# Side-chain replacements in a minibinder against a DUF1653 protein

The starting design is an 83-residue minibinder of helices and strands that has no reliably defined position on its target, a DUF1653 domain-containing protein from Leptolyngbya boryana NIES-2135. Every structure and binding outcome here is computed, with no measurement behind it.

Target sequence, possibly a single domain of the protein: MQNFPKPGSVWFNNRQQKNYIVLGVVSPCAEIDDWEVLYRDEDWAEGQYRRRPLDEWHGTNRDGLPRFVVVTQAQ

Starting binder sequence: METRRERVRRDYLESFREVARMIRRARTLEELLEVAEEWVRRSREIARRYGLEVKVRELPSGGYEVEMPEESGLPSGRIEVLR

Each round makes replacements in the current lead, the best binder up to that point. Target residues are always identified as such; all others belong to the binder.

## 1. Ala26 and Glu80

Against the target, the form with leucine in place of Ala26 and serine in place of Glu80 is predicted to perform worse than the starting design. Position 26 lies in a loop and position 80 in strand 3. Neither design docks convincingly, so contacts cannot explain the decline, and neither replacement is kept.

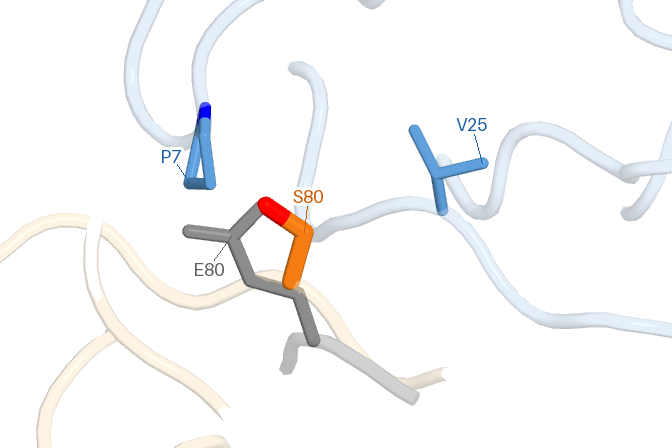
Serine in place of Glu80 near target Pro7 and Val25, with the old side chain gray, the new one orange and target residues blue. Throughout, dashed lines are the polar contacts of just the one model drawn; only those that persist from model to model count as bonds in the text.

## 2. Leu82

For alanine in place of Leu82, the predicted binding verdict is roughly neutral. Shortening this hydrophobic loop residue near the C-terminus leaves the binder's placement unresolved, and the starting design stays.

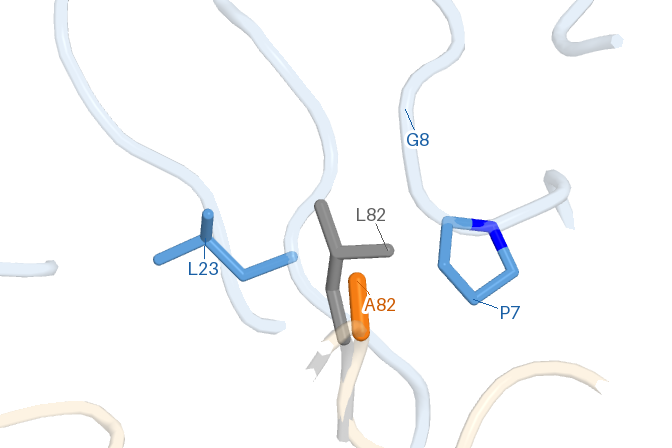
Alanine in place of Leu82, with target Pro7, Gly8 and Leu23.

## 3. Ile23

The binder with glutamate in place of Ile23 is a weaker predicted hit than the current lead. A charge at this hydrophobic position may disturb helix 1, but neither form has a dependable interface to inspect. Isoleucine is retained.

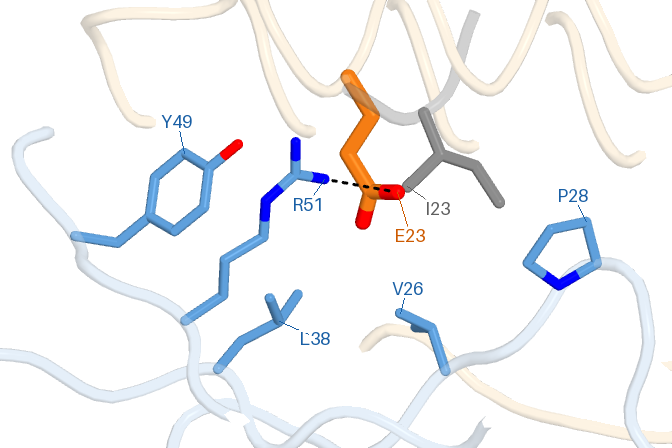
Glutamate in place of Ile23, with target Val26, Pro28 and Arg51.

## 4. Ala26

The effect of aspartate in place of Ala26 on predicted binding is strongly positive. The binder now takes a defined position, yet Asp26 makes no lasting contact with the target. The benefit may be indirect, since aspartate can hydrogen bond to nearby backbone and steady a loop. This variant becomes the current lead.

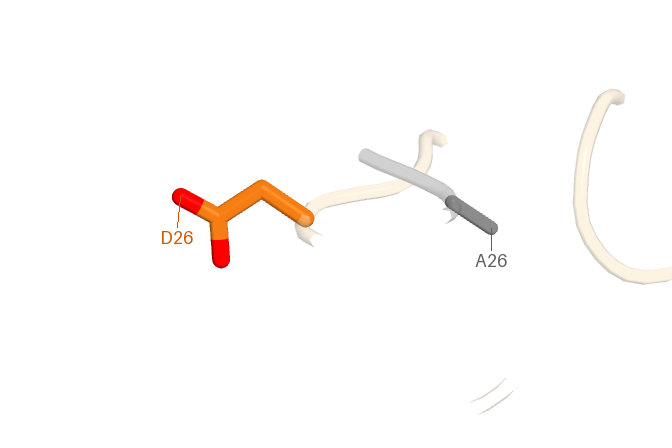
Aspartate in place of Ala26, with the old binder laid onto the new pose and no target residue near enough to draw.

## 5. Arg25 and Leu82

The variant with glutamate in place of Arg25 and serine in place of Leu82 is modelled as a far better binder than the current lead. Loop position 25 only grazes target Arg51 in either form, although reversing its charge could relieve repulsion. Ser82 keeps the backbone hydrogen bond and packing with target Leu23, while giving up leucine's contact with target Pro7.

Elsewhere, Leu32 now meets target Tyr49 and Leu74 meets target Cys29. Both replacements are carried forward, and their contributions cannot be separated.

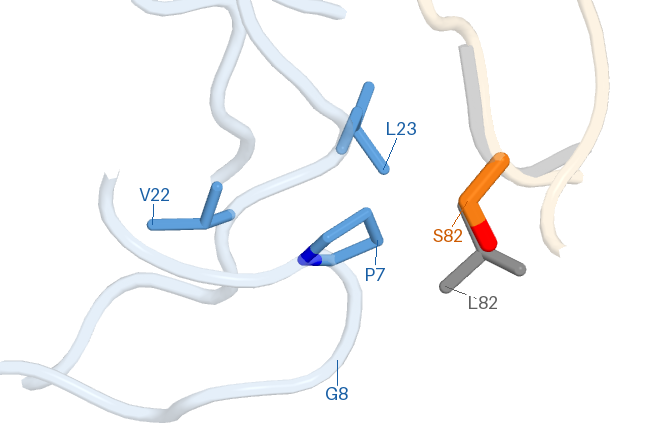
Serine in place of Leu82, with target Pro7, Gly8, Val22 and Leu23.

## 6. Leu74 and Glu80

With lysine in place of Leu74 and glutamine in place of Glu80, the design is expected to perform far worse than the current lead. Leu74, in a loop, rests against target Cys29, while Glu80 lies against target Pro7 and Gly24 and pairs its backbone with target Val25. The variant loses its defined placement and is dropped. Glutamine could preserve backbone pairing, so altered charge or lost hydrophobic contact seems a likelier cause.

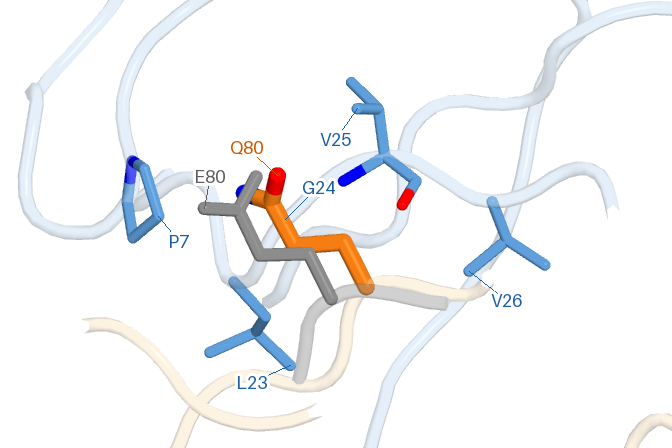
Glutamine in place of Glu80, overlaid on the earlier pose beside target Pro7, Gly24 and Val25.

## 7. Ile23 and Leu32

For valine in place of Ile23 and phenylalanine in place of Leu32, the computed verdict is strongly unfavorable. In the current lead, Ile23 contacts target Val26 and Pro28 and hydrogen bonds through its backbone to target Arg51, while Leu32 in helix 2 meets target Tyr49. The variant cannot be placed reliably and is set aside. Both new residues are hydrophobic, which suggests that size and shape matter.

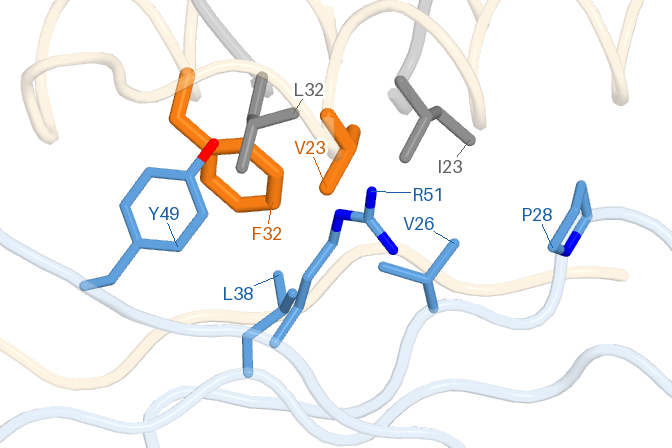
Valine in place of Ile23 and phenylalanine in place of Leu32, with target Val26, Pro28, Tyr49 and Arg51.

## 8. Arg27 and Leu29

The binder with alanine in place of Arg27 and threonine in place of Leu29 is a much weaker predicted hit. The loop backbone at Arg27 hydrogen bonds to target Tyr49, and Leu29 in helix 2 covers target Leu23, Gly47 and Tyr49. Docking becomes uncertain, perhaps because the smaller, more polar threonine covers this patch poorly, though alanine may also alter the loop. The current lead stands.

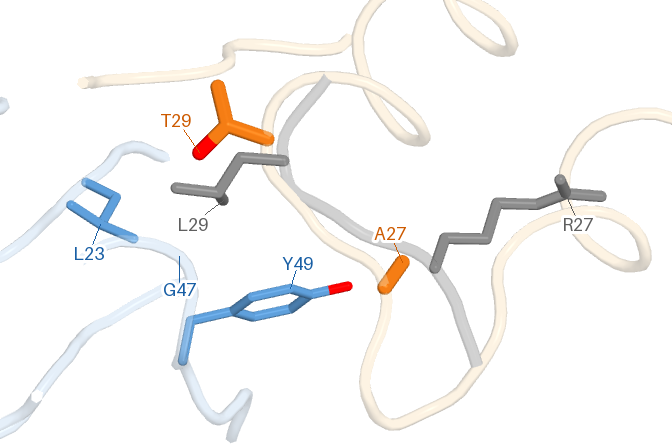
Alanine in place of Arg27 and threonine in place of Leu29, overlaid on the earlier pose beside target Leu23, Gly47 and Tyr49.

## 9. Leu13 and Val81

The modelled effect of methionine in place of Leu13 and threonine in place of Val81 is strongly negative. In helix 1, Met13 keeps leucine's contact with target Ile32 and adds target Cys29. In strand 3, Thr81 skims target Leu23 and Leu38 as valine does, along with target Gly24.

Phe16 gains target Pro28, and Ser76 and Glu80 gain hydrogen bonds to the backbone of target Ala30 and Val25. However, Leu32, Leu74 and Ser82 lose their packing against target Tyr49, Cys29 and Leu23, respectively. This mixed exchange does not clearly explain so large a decline. Neither replacement is kept.

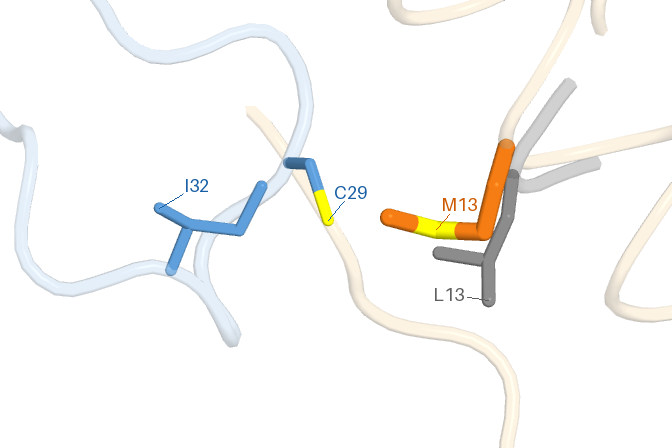
Methionine in place of Leu13, with target Cys29 and Ile32.

## 10. Glu25 and Leu29

The variant with glutamine in place of Glu25 and glutamate in place of Leu29 is predicted to be a far worse binder. It has no settled position and is discarded. Glutamine removes a negative charge on the fringe of target Arg51, while glutamate brings one to the largely nonpolar patch of target Leu23, Gly47 and Tyr49. With round 8, this suggests that Leu29 matters, although neither round isolates it.

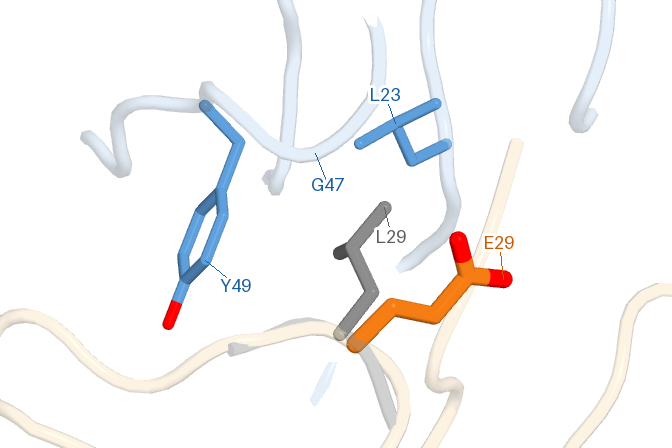
Glutamate in place of Leu29, overlaid on the earlier pose beside target Leu23, Gly47 and Tyr49.

## 11. Phe16 and Glu80

Against the target, the form with tyrosine in place of Phe16 and valine in place of Glu80 is computed to perform far worse. Phe16 in helix 1 sits against target Cys29, where an added hydroxyl may fit poorly. Valine suits a strand but lacks glutamate's reach and charge beside target Pro7 and Gly24. No trustworthy interface remains to distinguish these explanations, and the current lead is unchanged.

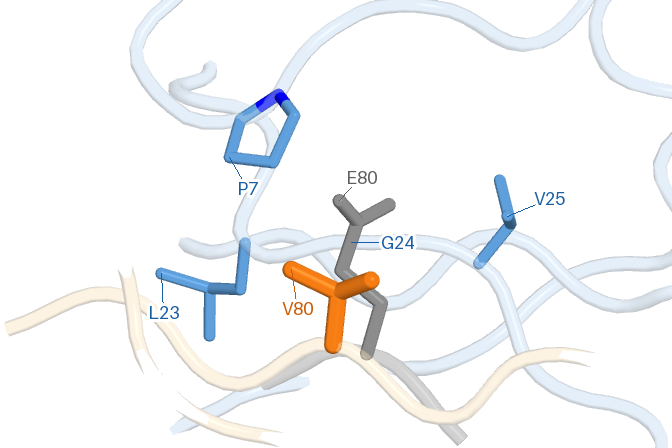
Valine in place of Glu80, overlaid on the earlier pose beside target Pro7, Gly24 and Val25.

## 12. Phe16 and Arg78

For aspartate in place of both Phe16 and Arg78, the predicted verdict is strongly unfavorable. Arg78 in strand 3 lies against target Phe4 and Trp35 and pairs its backbone with target Ser27. Aromatic rings generally suit a long, cationic side chain better than a short acid, and Asp16 also removes the ring facing target Cys29. Either loss could explain why docking becomes unreliable. Both original residues stay.

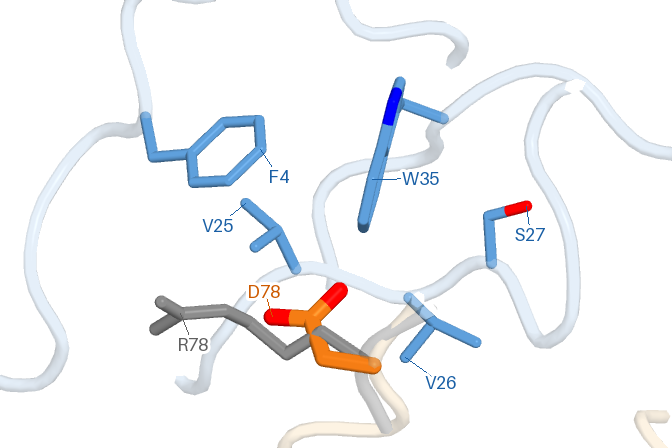
Aspartate in place of Arg78, overlaid on the earlier pose beside target Phe4, Ser27 and Trp35.

## 13. Trp39 and Ile79

The binder with methionine in place of Trp39 and aspartate in place of Ile79 is a far weaker modelled hit. Trp39 in helix 2 touches target Pro28 and hydrogen bonds to its backbone, while Ile79 in strand 3 meets target Val26. Methionine lacks the indole's hydrogen bond donor, and aspartate probably suits neither a strand nor a hydrophobic neighbor. The variant has no clear placement and is not kept.

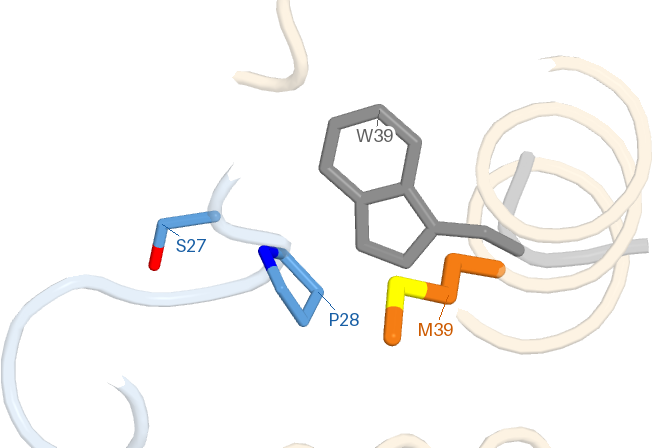
Methionine in place of Trp39, overlaid on the earlier pose beside target Ser27 and Pro28.

## 14. Tyr12 and Trp39

The effect of phenylalanine in place of Tyr12 and asparagine in place of Trp39 on computed binding is positive. Position 12 in helix 1 has no persistent target contact in either form. Asn39 only brushes target Pro28, losing tryptophan's packing and hydrogen bond.

Phe16 now reaches that proline, and Glu80 adds a hydrogen bond to the backbone of target Val25. Meanwhile Ile23 loses target Val26 and Arg51, and Leu74 loses target Cys29. Less bulk may let the interface resettle, but neither replacement can take sole credit. Both enter the current lead.

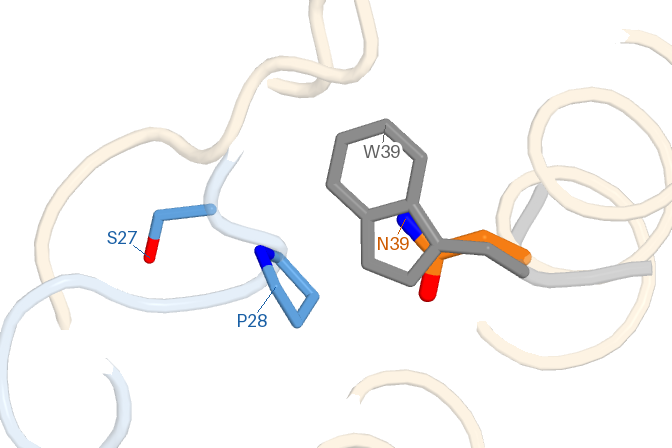
Asparagine in place of Trp39, with target Ser27 and Pro28.

## 15. Ile23

The variant with valine in place of Ile23 is predicted to be about as good a binder as the current lead. It trades contact with target Pro28 for contact with target Val26 and a backbone hydrogen bond to target Arg51. This tolerance points to Phe32 as the difficulty in round 7, although the surrounding sequence has since changed. Isoleucine stays.

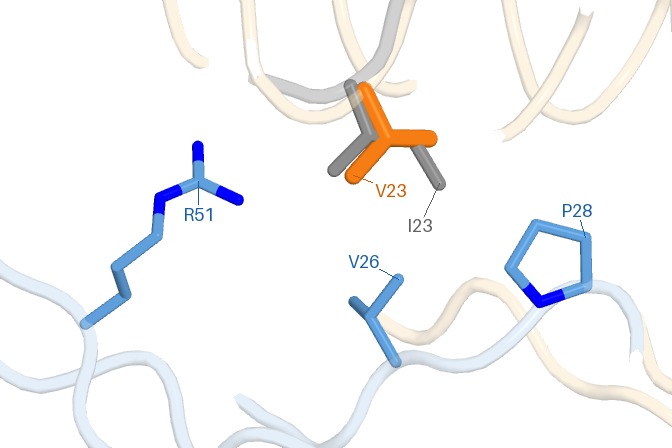
Valine in place of Ile23, with target Val26, Pro28 and Arg51.

## 16. Pro75 and Ser76

With asparagine in place of Pro75 and valine in place of Ser76, the design is expected to perform worse than the current lead. In this loop, proline's packing against target Cys29 and Glu31 gives way to hydrogen bonds with that glutamate, while position 76 stays at the margin of target Trp35. Leu74 gains target Cys29 and Glu31, but Arg9 loses its salt bridge to the latter. Losing that bridge and proline's rigidity may outweigh the gains, and the variant is dropped.

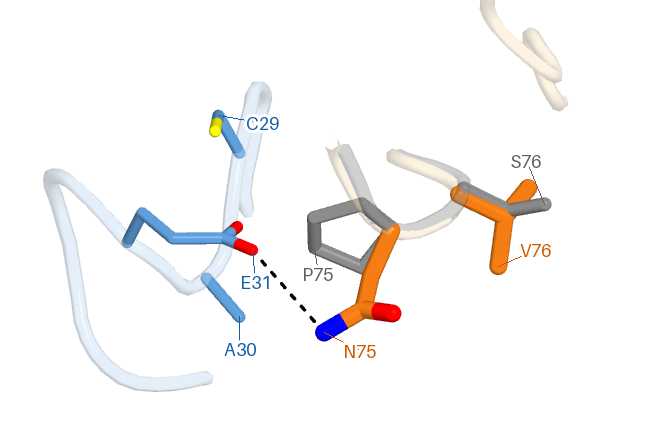
Asparagine in place of Pro75 and valine in place of Ser76, with target Cys29, Ala30 and Glu31.

## 17. Ile79 and Glu80

For glutamate in place of Ile79 and phenylalanine in place of Glu80, the modelled verdict is strongly unfavorable. A charge would face target Val26, as in round 13, and a bulky ring might crowd target Pro7 and Gly24. Either could disrupt the hydrogen bonding to target Val25. The variant no longer docks dependably and is set aside.

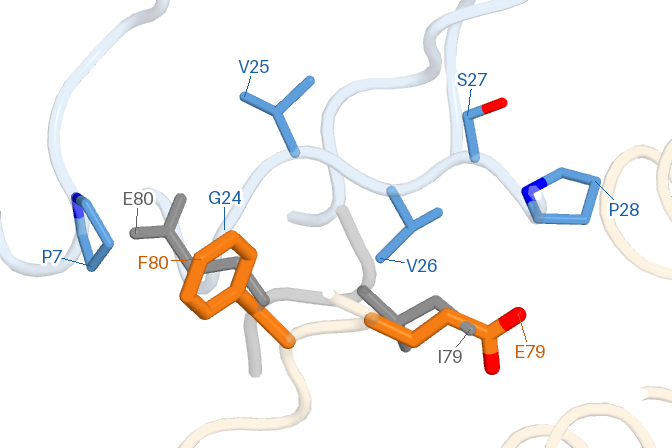
Glutamate in place of Ile79 and phenylalanine in place of Glu80, with target Pro7, Gly24, Val25 and Val26.

## 18. Ala20 and Asn39

The binder with leucine in place of Ala20 and proline in place of Asn39 is a much weaker predicted hit. Ala20 in helix 1 fits against target Asp33, where leucine may lack room. Asn39 makes only glancing contact with target Pro28, but proline could distort helix 2. The binder's position becomes uncertain, and neither replacement is kept.

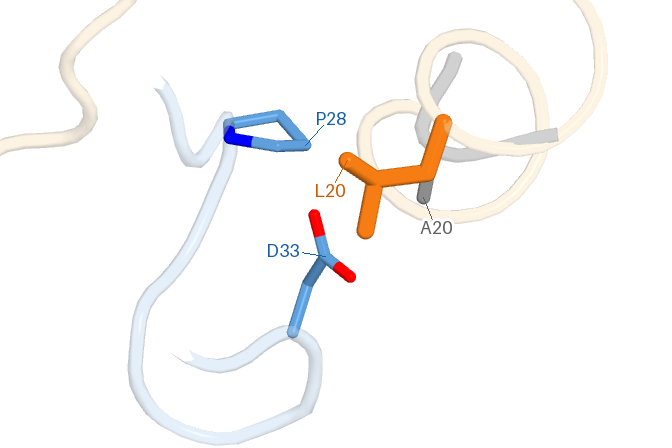
Leucine in place of Ala20, overlaid on the earlier pose beside target Pro28 and Asp33.

## The resulting design and the target's preferences

The best design overall comes from round 14 and carries Phe12, Glu25, Asp26, Asn39 and Ser82. It is predicted to bind far better than the start, through a confidently modelled interface.

Final binder sequence: METRRERVRRDFLESFREVARMIREDRTLEELLEVAEENVRRSREIARRYGLEVKVRELPSGGYEVEMPEESGLPSGRIEVSR

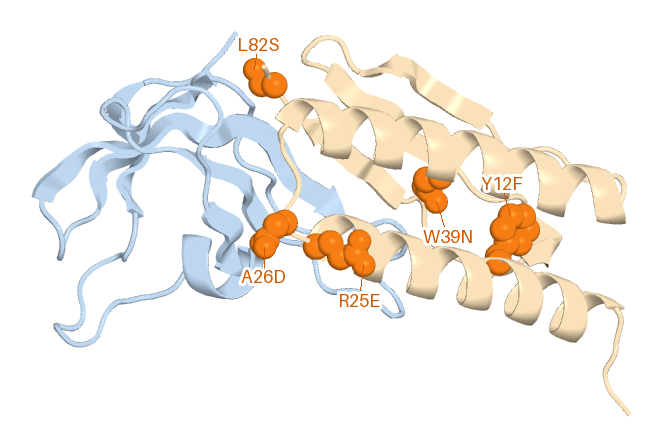
The whole final complex, with the target pale blue, the binder pale orange and side chains that differ from the start as orange spheres.

The predictions favor a binder that pairs with the target's strand, joining the backbones of Arg78, Glu80 and Ser82 to target Ser27, Val25 and Leu23. Along this segment they favor a long cationic residue at 78 against target Phe4 and Trp35, a hydrophobic one at 79 against target Val26, and glutamate at 80.

Helix 1 supplies nonpolar contacts, with Leu13 on target Ile32 and Phe16, Val19 and Ile23 on target Pro28, alongside a small residue at 20. Arginines answer the nearby acids, Arg9 bridging to target Glu31 and Arg24 to target Asp33 and Glu36. Leucines at 29 and 32 cover target Tyr49, and Pro75 meets target Cys29 and Glu31. Acidic residues are favored at 25 and 26 despite little direct contact, with only the benefit of Asp26 shown in isolation.

The predictions disfavor acids at 16, 23, 29, 78 and 79, added bulk at 20 or 32, and proline within helix 2, although most of these cautions rest on paired replacements.